A protein surface that sets carboxylates and amides beside proline rings poses a mixed chemical problem: a binder must cover the nonpolar rings without depriving the polar groups of hydrogen-bonding partners. Such a surface occurs on the SEC63 domain of Activating signal cointegrator 1 complex subunit 3 from Dictyostelium discoideum, here the target of a 123-residue nanobody. All structures and effects on binding described below are computed by a predictive model rather than measured.

Target sequence: PMSMGKIASFYYLNYKTVQNFSDNIKRDSDIKTLLRVLSDAAEYSEFPVRHNEEILNQELNENLPIKIGNYEDSHTKVHLLLQAHFQRCPLPITDFTTDTKSALDQGIRILQAMIDVSFEYGYFATAIQVIRLLQMLVQGRWDYDSSLMTLPHINKDFAD

Starting nanobody: EVQLVESGGGLVQAGGSLRLSCAASGFTFRIFVMGWYRQAPGKQRVVVASINGNGDTGYSNSVKGRFTISRDNAKNTVYLQMNSLKPEDTAVYYCAKVRGRRLNPGPEAVSYWGQGTQVTVSS

In silico complex, binder last:
């Protein structure tokens, strides 16, 4: 549709990314859903998953609150690196530090687009959640440090 | 495939010192919290000290000021320097790979245990 094409052009985003926003962002989307939408962006489809990183991704997920799986997938790696950034986890190799910077640079623009799309569709509660996710990305910490009821349960060390 | 091999336990007089070592293999050591836990006869296994990949440490109140945990990520080894030992420190000491990033979690957070090394402190 023309509306999705206009949004993609305005934010310099792949049409598939904006289509994914339309398909998966809802009136009441939570942070977990929105992080998935972010990491699934087409802009991350060529994100590097190098030889033997699958095992490192699996180990990294052991320390992170959201379990995702499919550790050879580029979108999975982005999701894990964003979580590690919020958790301030040590990374297994220096390539992951460089990869995180790449993921963050793209992530700011994608989140800004997600905010504007949410407002355009009248999903104001979701727009607030995307703003919170953007704040988490910029601050490098989970928003559960602000004592939100839903986020504290997710961000406890997996109820160890 | 994960292995944690403790060494350095033994018999020592009260007031003495011991240094425990734990050689780790089969996982990416640097990203995990490592811990020392102990189990006295007839007691539950409890945390003694822990250290995360960034070098931040936590200690139980009973050992603060006497024990120092450290790690060498190049050698995949975690250490426990135990000074001013007391008879109540007598226990089997276990090296542990810990899930998550919390310091000093209970034993329920441990994903792998070493076999343990006996520390006996005589009067």
């Amino acid at each position: 549709p023309m509306s999705m094409g206009k949004i993609a052009s305005f934010y310099y985003l792949n049409y598939k990314t904006v289509q994914n926003f339309s398909d998966n962002i809802k009136r009441d989307s939570d942070i977990k859903t929105l992080l998935r939408v972010l990491s699934d962006a087409a802009e991350y489809s060529e994100f590097p998953v190098r030889h033997n990183e699958e095992i490192l991704n699996q180990e990294l997920n052991e320390n992170l609150p959201i379990k995702i799986g499919n550790y050879e997938d580029s979108h999975t790696k982005v999701h894990l690196l964003l979580q590690a950034h919020f958790q301030r986890c040590p990374l297994p190799i220096t390539d992951f530090t460089t990869d995180t910077k790449s993921a963050l640079d793209q992530g700011i623009r994608i989140l800004q687009a997600m905010i504007d799309v949410s407002f355009e569709y009248g999903y104001f509660a979701t727009a607030i959640q995307v703003i919170r996710l953007l704040q988490m990305l910029v601050q490098g910490r989970w928003d559960y440090d602000s004592s939100l009821m839903t986020l504290p349960h997710i961000n406890k060390d997996f109820a160890d | 495939e994960v292995q944690l091999v403790e060494s350095g336990g033994g018999l020592v007089q009260a007031g003495g010192s011991l240094r425990l070592s734990c050689a780790a293999s089969g996982f990416t050591f640097r990203i995990f919290v490592m811990g020392w836990y102990r189990q006295a006869p007839g007691k539950q296994r409890v945390v003694v000290a822990s250290i995360n990949g960034n070098g931040d440490t936590g200690y139980s109140n009973s050992v603060k000021g006497r024990f120092t945990i450290s790690r060498d990520n190049a050698k995949n080894t975690v250490y426990l320097q135990m000074n001013s030992l007391k008879p109540e420190d007598t226990a089997v000491y276990y090296c542990a790979k810990v899930r998550g990033r919390r310091l000093n979690p209970g034993p329920e957070a441990v994903s792998y245990w070493g076999q343990g090394t006996q520390v006996t402190v005589s009067s």

Numbering is sequential along each chain and follows no antibody scheme. In the starting binder's CDR1, Thr28 hydrogen-bonds to target Glu59 and rests against Pro92. Binder Ile31 lies on Glu59, Pro90 and Pro92, its backbone bonding to Asn63, while binder Phe32 covers Glu59, Glu62 and Asn63. In CDR3, Lys97 forms a salt bridge with target Glu62, and Arg101 leans on target Gln87. Each candidate is compared with the reference, the best design so far, initially this nanobody.

## Candidate 1: V98L+R99K

With V98L+R99K, predicted affinity stays about the same. Binder position 98 has no lasting contact as either valine or leucine, and position 99 merely trades a marginal approach to target Asp160 for one to Glu62. Elsewhere, binder Asn54 gains a hydrogen bond to the target's Arg88 backbone, while CDR1 loses some packing.

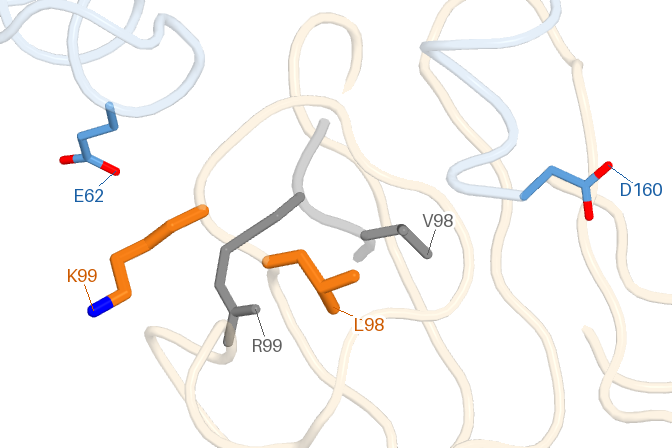
V98L+R99K with target Glu62 and Asp160, showing old side chains in gray, new ones in orange and target residues in blue. Dashes in these pictures mark polar contacts in a single prediction; the description keeps to bonds found in a majority of the models.

## Candidate 2: G100T

When introduced into this binder, G100T impairs predicted binding. The glycine only grazes target Glu62, Asn63 and Phe158, whereas threonine hydrogen-bonds to His153 in a shifted pose. Further hydrogen bonds appear, but a branched residue may restrict the loop at a cost they do not repay.

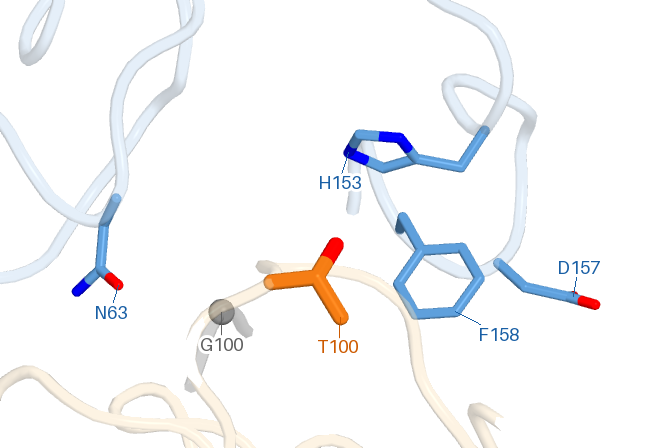
G100T with target Asn63, His153, Asp157 and Phe158.

## Candidate 3: F32N

The binding prediction for F32N is a loss. Phenylalanine spreads its ring over Glu59, Glu62 and Asn63 on the target helix; with asparagine, the binder cannot be placed reliably. A small amide probably offers too little surface to replace the ring, however polar its surroundings.

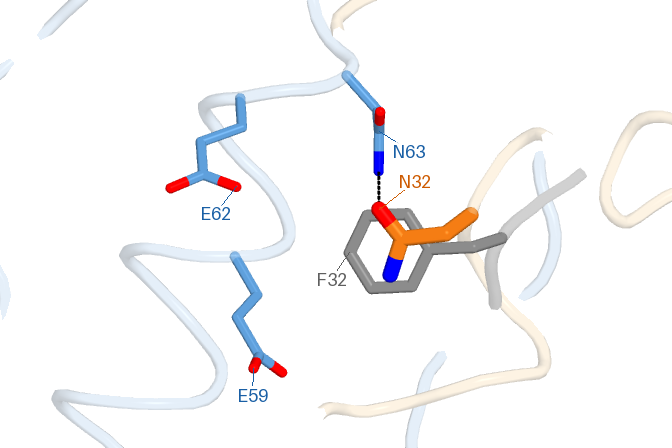
F32N with target Glu59, Glu62 and Asn63.

## Candidate 4: I31L+R99H+R101T

According to the model, I31L+R99H+R101T likely diminishes binding. The replacements alter the isoleucine seated on target Pro90 and Pro92 and the arginines near Asp160 and Gln87, and no dependable complex emerges. Leucine's different branching may fit the prolines poorly, but its effect cannot be separated from the others.

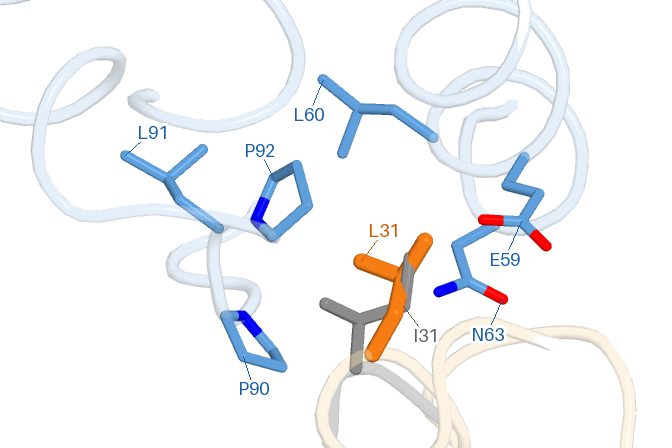
I31L with target Glu59, Asn63, Pro90 and Pro92.

## Candidate 5: K97Y+R102H

In the event of K97Y+R102H, affinity is expected to fall sharply. The binder's placement becomes uncertain. Tyrosine cannot reproduce the lysine's salt bridge to target Glu62, whereas binder Arg102 has no persistent contact to lose, so the missing charge pair is the likelier cause.

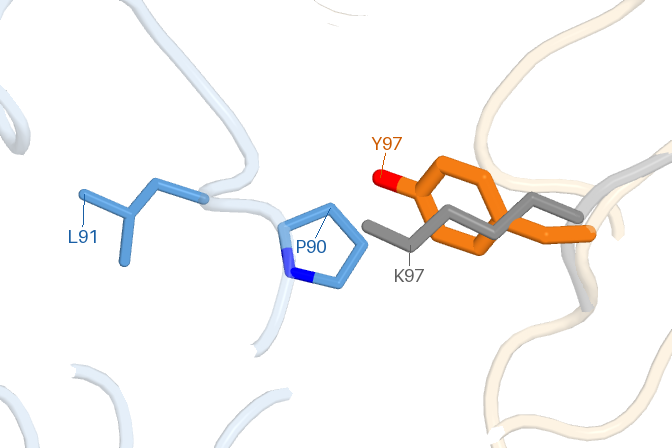
K97Y with target Pro90 and Leu91, the old binder superimposed on the new pose.

## Candidate 6: G100T+R101N+A109L

Introducing G100T+R101N+A109L has essentially no effect on modelled binding. Binder Asn101 keeps the arginine's contact with target Gln87, adds hydrogen bonds to Gln87 and, through its backbone, Asn63, and reaches Phe158. Binder positions 100 and 109 remain peripheral, and Phe32 slips off target Asn63. Since G100T alone is unfavorable, its companions appear to compensate.

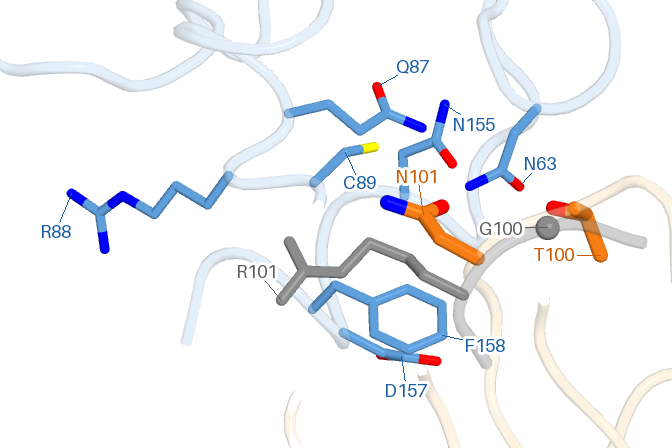
G100T+R101N with target Asn63, Gln87, Asn155 and Phe158.

## Candidate 7: F32H+R102H

For F32H+R102H, the binding prediction is no appreciable change. Binder His32 still lies against target Glu59 and Glu62 and now hydrogen-bonds to Asn63, while the previously unengaged position 102 meets target His153. The contrast with F32N suggests that a flat ring is what matters at position 32, although His102 could be masking a cost.

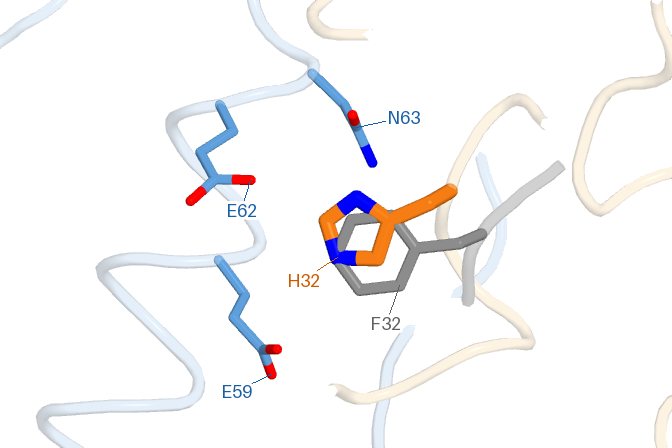
F32H with target Glu59, Glu62 and Asn63.

## Candidate 8: N54I+R99N

The model indicates that N54I+R99N probably weakens binding. Binder Ile54 only brushes target Pro90, much as the asparagine does, and position 99 drifts from the edge of Asp160 toward Glu62 and Asn63. CDR3 gains hydrogen bonds, but binder Ile31 leaves target Pro90. That loss is tolerated in candidate 1, so the contacts offer no clear explanation.

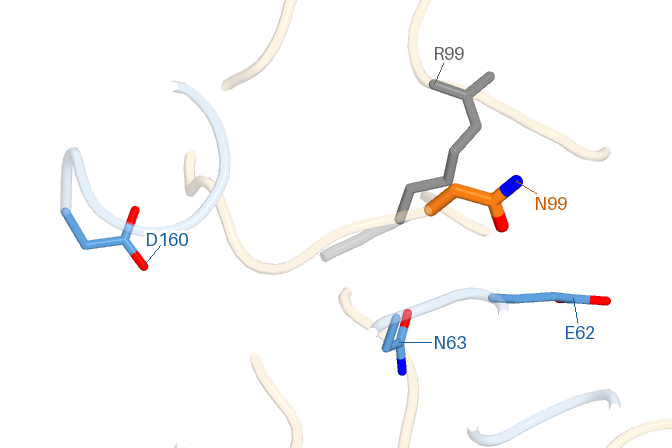
R99N with target Glu62, Asn63 and Asp160.

## Candidate 9: I31V+G100D

With I31V+G100D, computed affinity drops steeply. No trustworthy pose remains from which to read contacts. Valine shortens the side chain covering the target prolines, and aspartate puts a negative charge where glycine approaches target Glu62; either could be responsible.

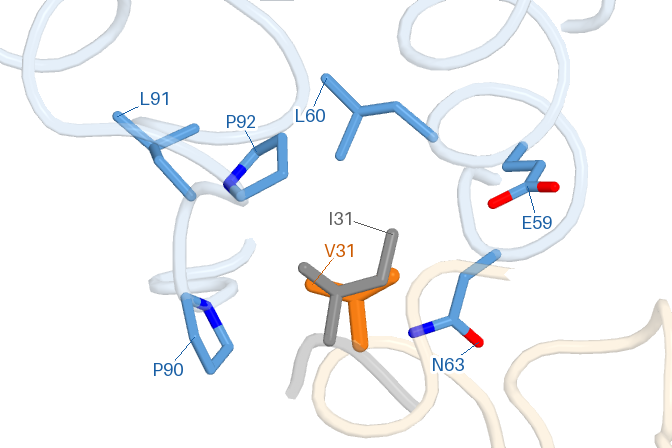
I31V with target Glu59, Asn63, Pro90 and Pro92.

## Candidate 10: T28R+G100Q

Placed in this binder, T28R+G100Q severely impairs predicted binding. The geometry of the complex is left unresolved. Arginine might seem a natural partner for target Glu59, but it lacks the compact shape and hydroxyl of the threonine bonded there. Glutamine may also crowd the space around binder position 100.

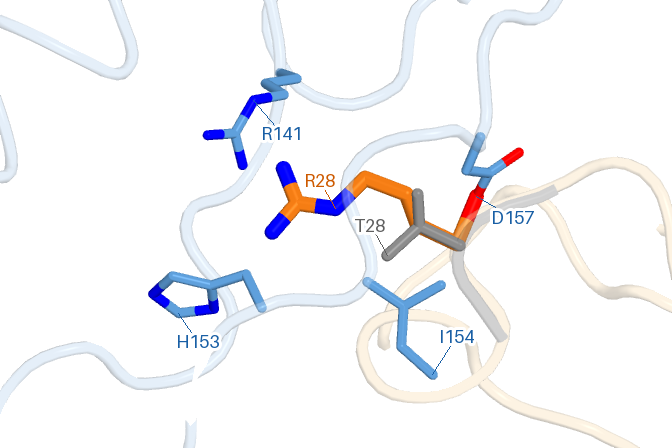
T28R with target Arg141, His153, Ile154 and Asp157, the old binder overlaid on the new pose.

## Candidate 11: I31R+R99A

The computed verdict on I31R+R99A is a large loss of binding. The nanobody finds no convincing orientation. Its Arg99 scarcely reaches target Asp160 in the reference, so suspicion falls mainly on the long, charged side chain replacing isoleucine over target Pro90 and Pro92.

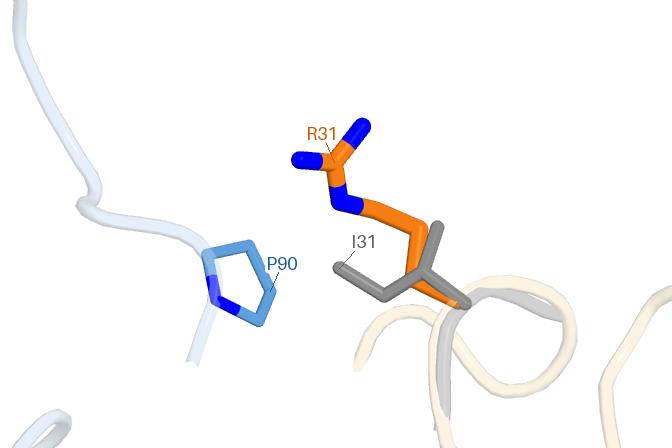
I31R with target Pro90, the old binder superimposed on the new pose.

## Candidate 12: T28W

By the model's account, T28W likely diminishes binding greatly. Threonine engages target Glu59 through backbone and side chain while fitting beside Pro92; with tryptophan, the pose is too doubtful to interpret. This isolated replacement, consistent with candidate 10, suggests that the position needs a small hydrogen-bonding residue.

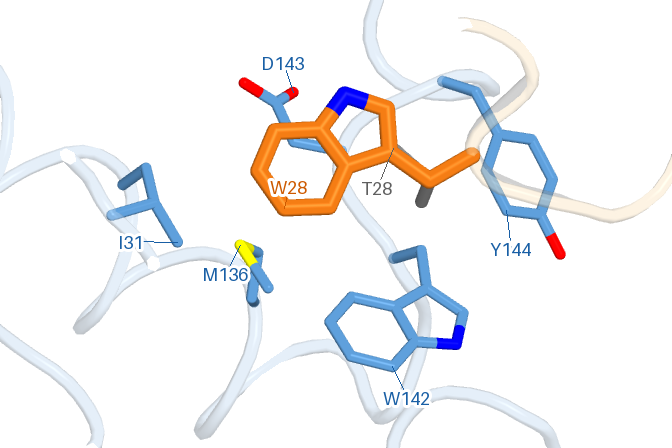
T28W with the target's Ile31, Met136, Trp142, Asp143 and Tyr144, the old binder overlaid on the new pose.

## Candidate 13: R99K+G100T+A109E

Given R99K+G100T+A109E, affinity is expected to decrease slightly. Binder positions 99 and 100 stay marginal, and position 109 loses its faint contact with target Asp160. Binder Arg101 gains a salt bridge to Asp160 and contact with Phe158, perhaps partly offsetting the packing that CDR1 loses at target Pro90 and Asn63. The starting design remains the reference.

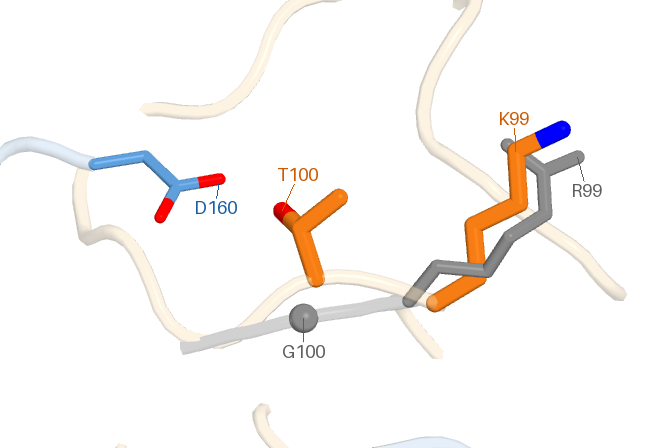
R99K+G100T with target Asp160, the old binder superimposed on the new pose.

## Candidate 14: R99K+R101L+P105V

Once introduced, R99K+R101L+P105V improves predicted binding. Where binder Arg101 rests on target Gln87 alone, leucine nestles against Asn63, Gln87 and Cys89. Neither Lys99 nor Val105 of the binder holds a stable contact, so broader packing by an uncharged side chain is a plausible explanation, though releasing the proline could also reshape CDR3. This candidate becomes the reference.

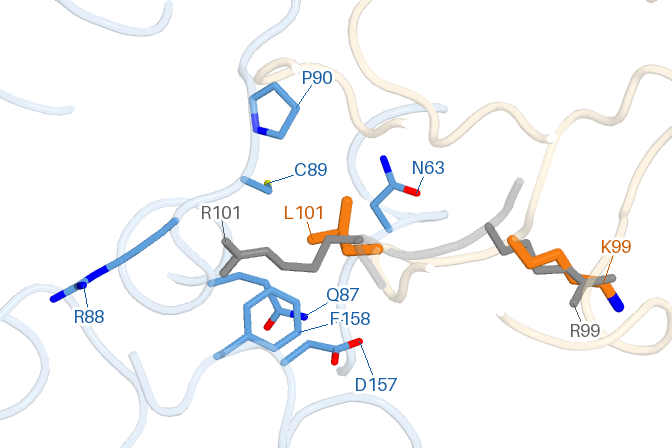
R99K+R101L with target Asn63, Gln87, Cys89 and Pro90.

## Candidate 15: G58F+R102E

The binding prediction for G58F+R102E is a slight gain. Binder position 58 has no consistent partner before or after, and Glu102 gives up the arginine's glancing contact with target Pro152 and His153. The pose shifts, but the contacts do not account for the improvement. Both replacements pass into the reference.

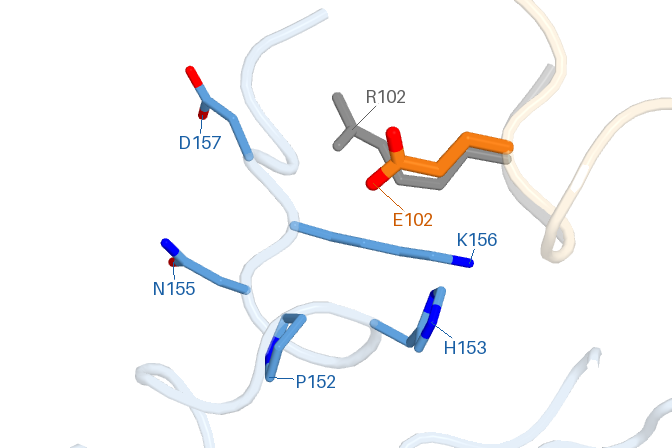
R102E with target Pro152, His153, Asn155, Lys156 and Asp157.

## Candidate 16: V33T

From what the model says, V33T likely enhances binding. Neither valine nor the similarly shaped, more polar threonine maintains contact with the target, but binder Leu101 moves from target Gln87 onto Pro90. The benefit is presumably indirect, perhaps a loop adjustment that gives leucine a less polar partner. The replacement is retained.

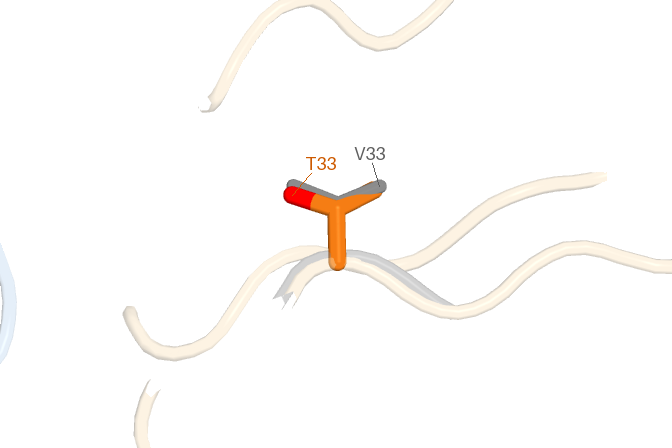
V33T with the old binder overlaid on the new pose and no target residue near enough to draw.

## The resulting interface

Candidate 16, carrying V33T+G58F+R99K+R101L+R102E+P105V, is the best design overall. It is predicted to bind far better than the starting nanobody, and its interface is modelled with confidence.

Final sequence: EVQLVESGGGLVQAGGSLRLSCAASGFTFRIFTMGWYRQAPGKQRVVVASINGNGDTFYSNSVKGRFTISRDNAKNTVYLQMNSLKPEDTAVYYCAKVKGLELNVGPEAVSYWGQGTQVTVSS

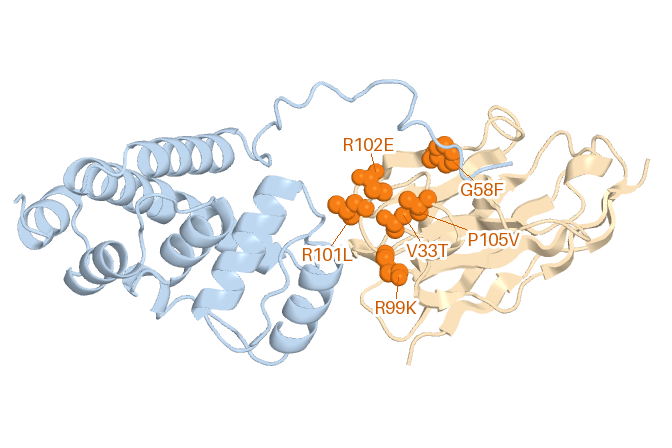
The final complex, with the target in pale blue, the binder in pale orange and side chains that differ from the start as orange spheres.

In this complex, binder Arg30 also lies against target Pro92, and CDR2 and the framework hold the loop at the end of the target chain. Binder Val46, Val47, Phe58 and Ser60 gather around target Ala159, while target Asp160 forms a salt bridge with binder Arg38 and a hydrogen bond with Ser62. No replacement tests these framework contacts. Binder Asn54 bonds to the target's Arg88 backbone, though it also does so in candidates that bring no improvement.

The predictions favor a binder anchored on the target's Glu59 to Asn63 helix face and its Cys89 to Pro92 loop. That means a small hydroxyl-bearing residue at binder position 28, isoleucine at 31, a flat ring at 32, a positive charge at 97 and an aliphatic side chain at 101, supported by threonine at 33. The preferences at 31, 97 and 101 are less certain because they rest on combined replacements. The predictions disfavor bulk at 28, a small amide at 32, reshaping or charging position 31, and removing the partner of target Glu62. Glycine is the safest choice at 100, and extra hydrogen bonds at the rim are no assurance of better predicted binding.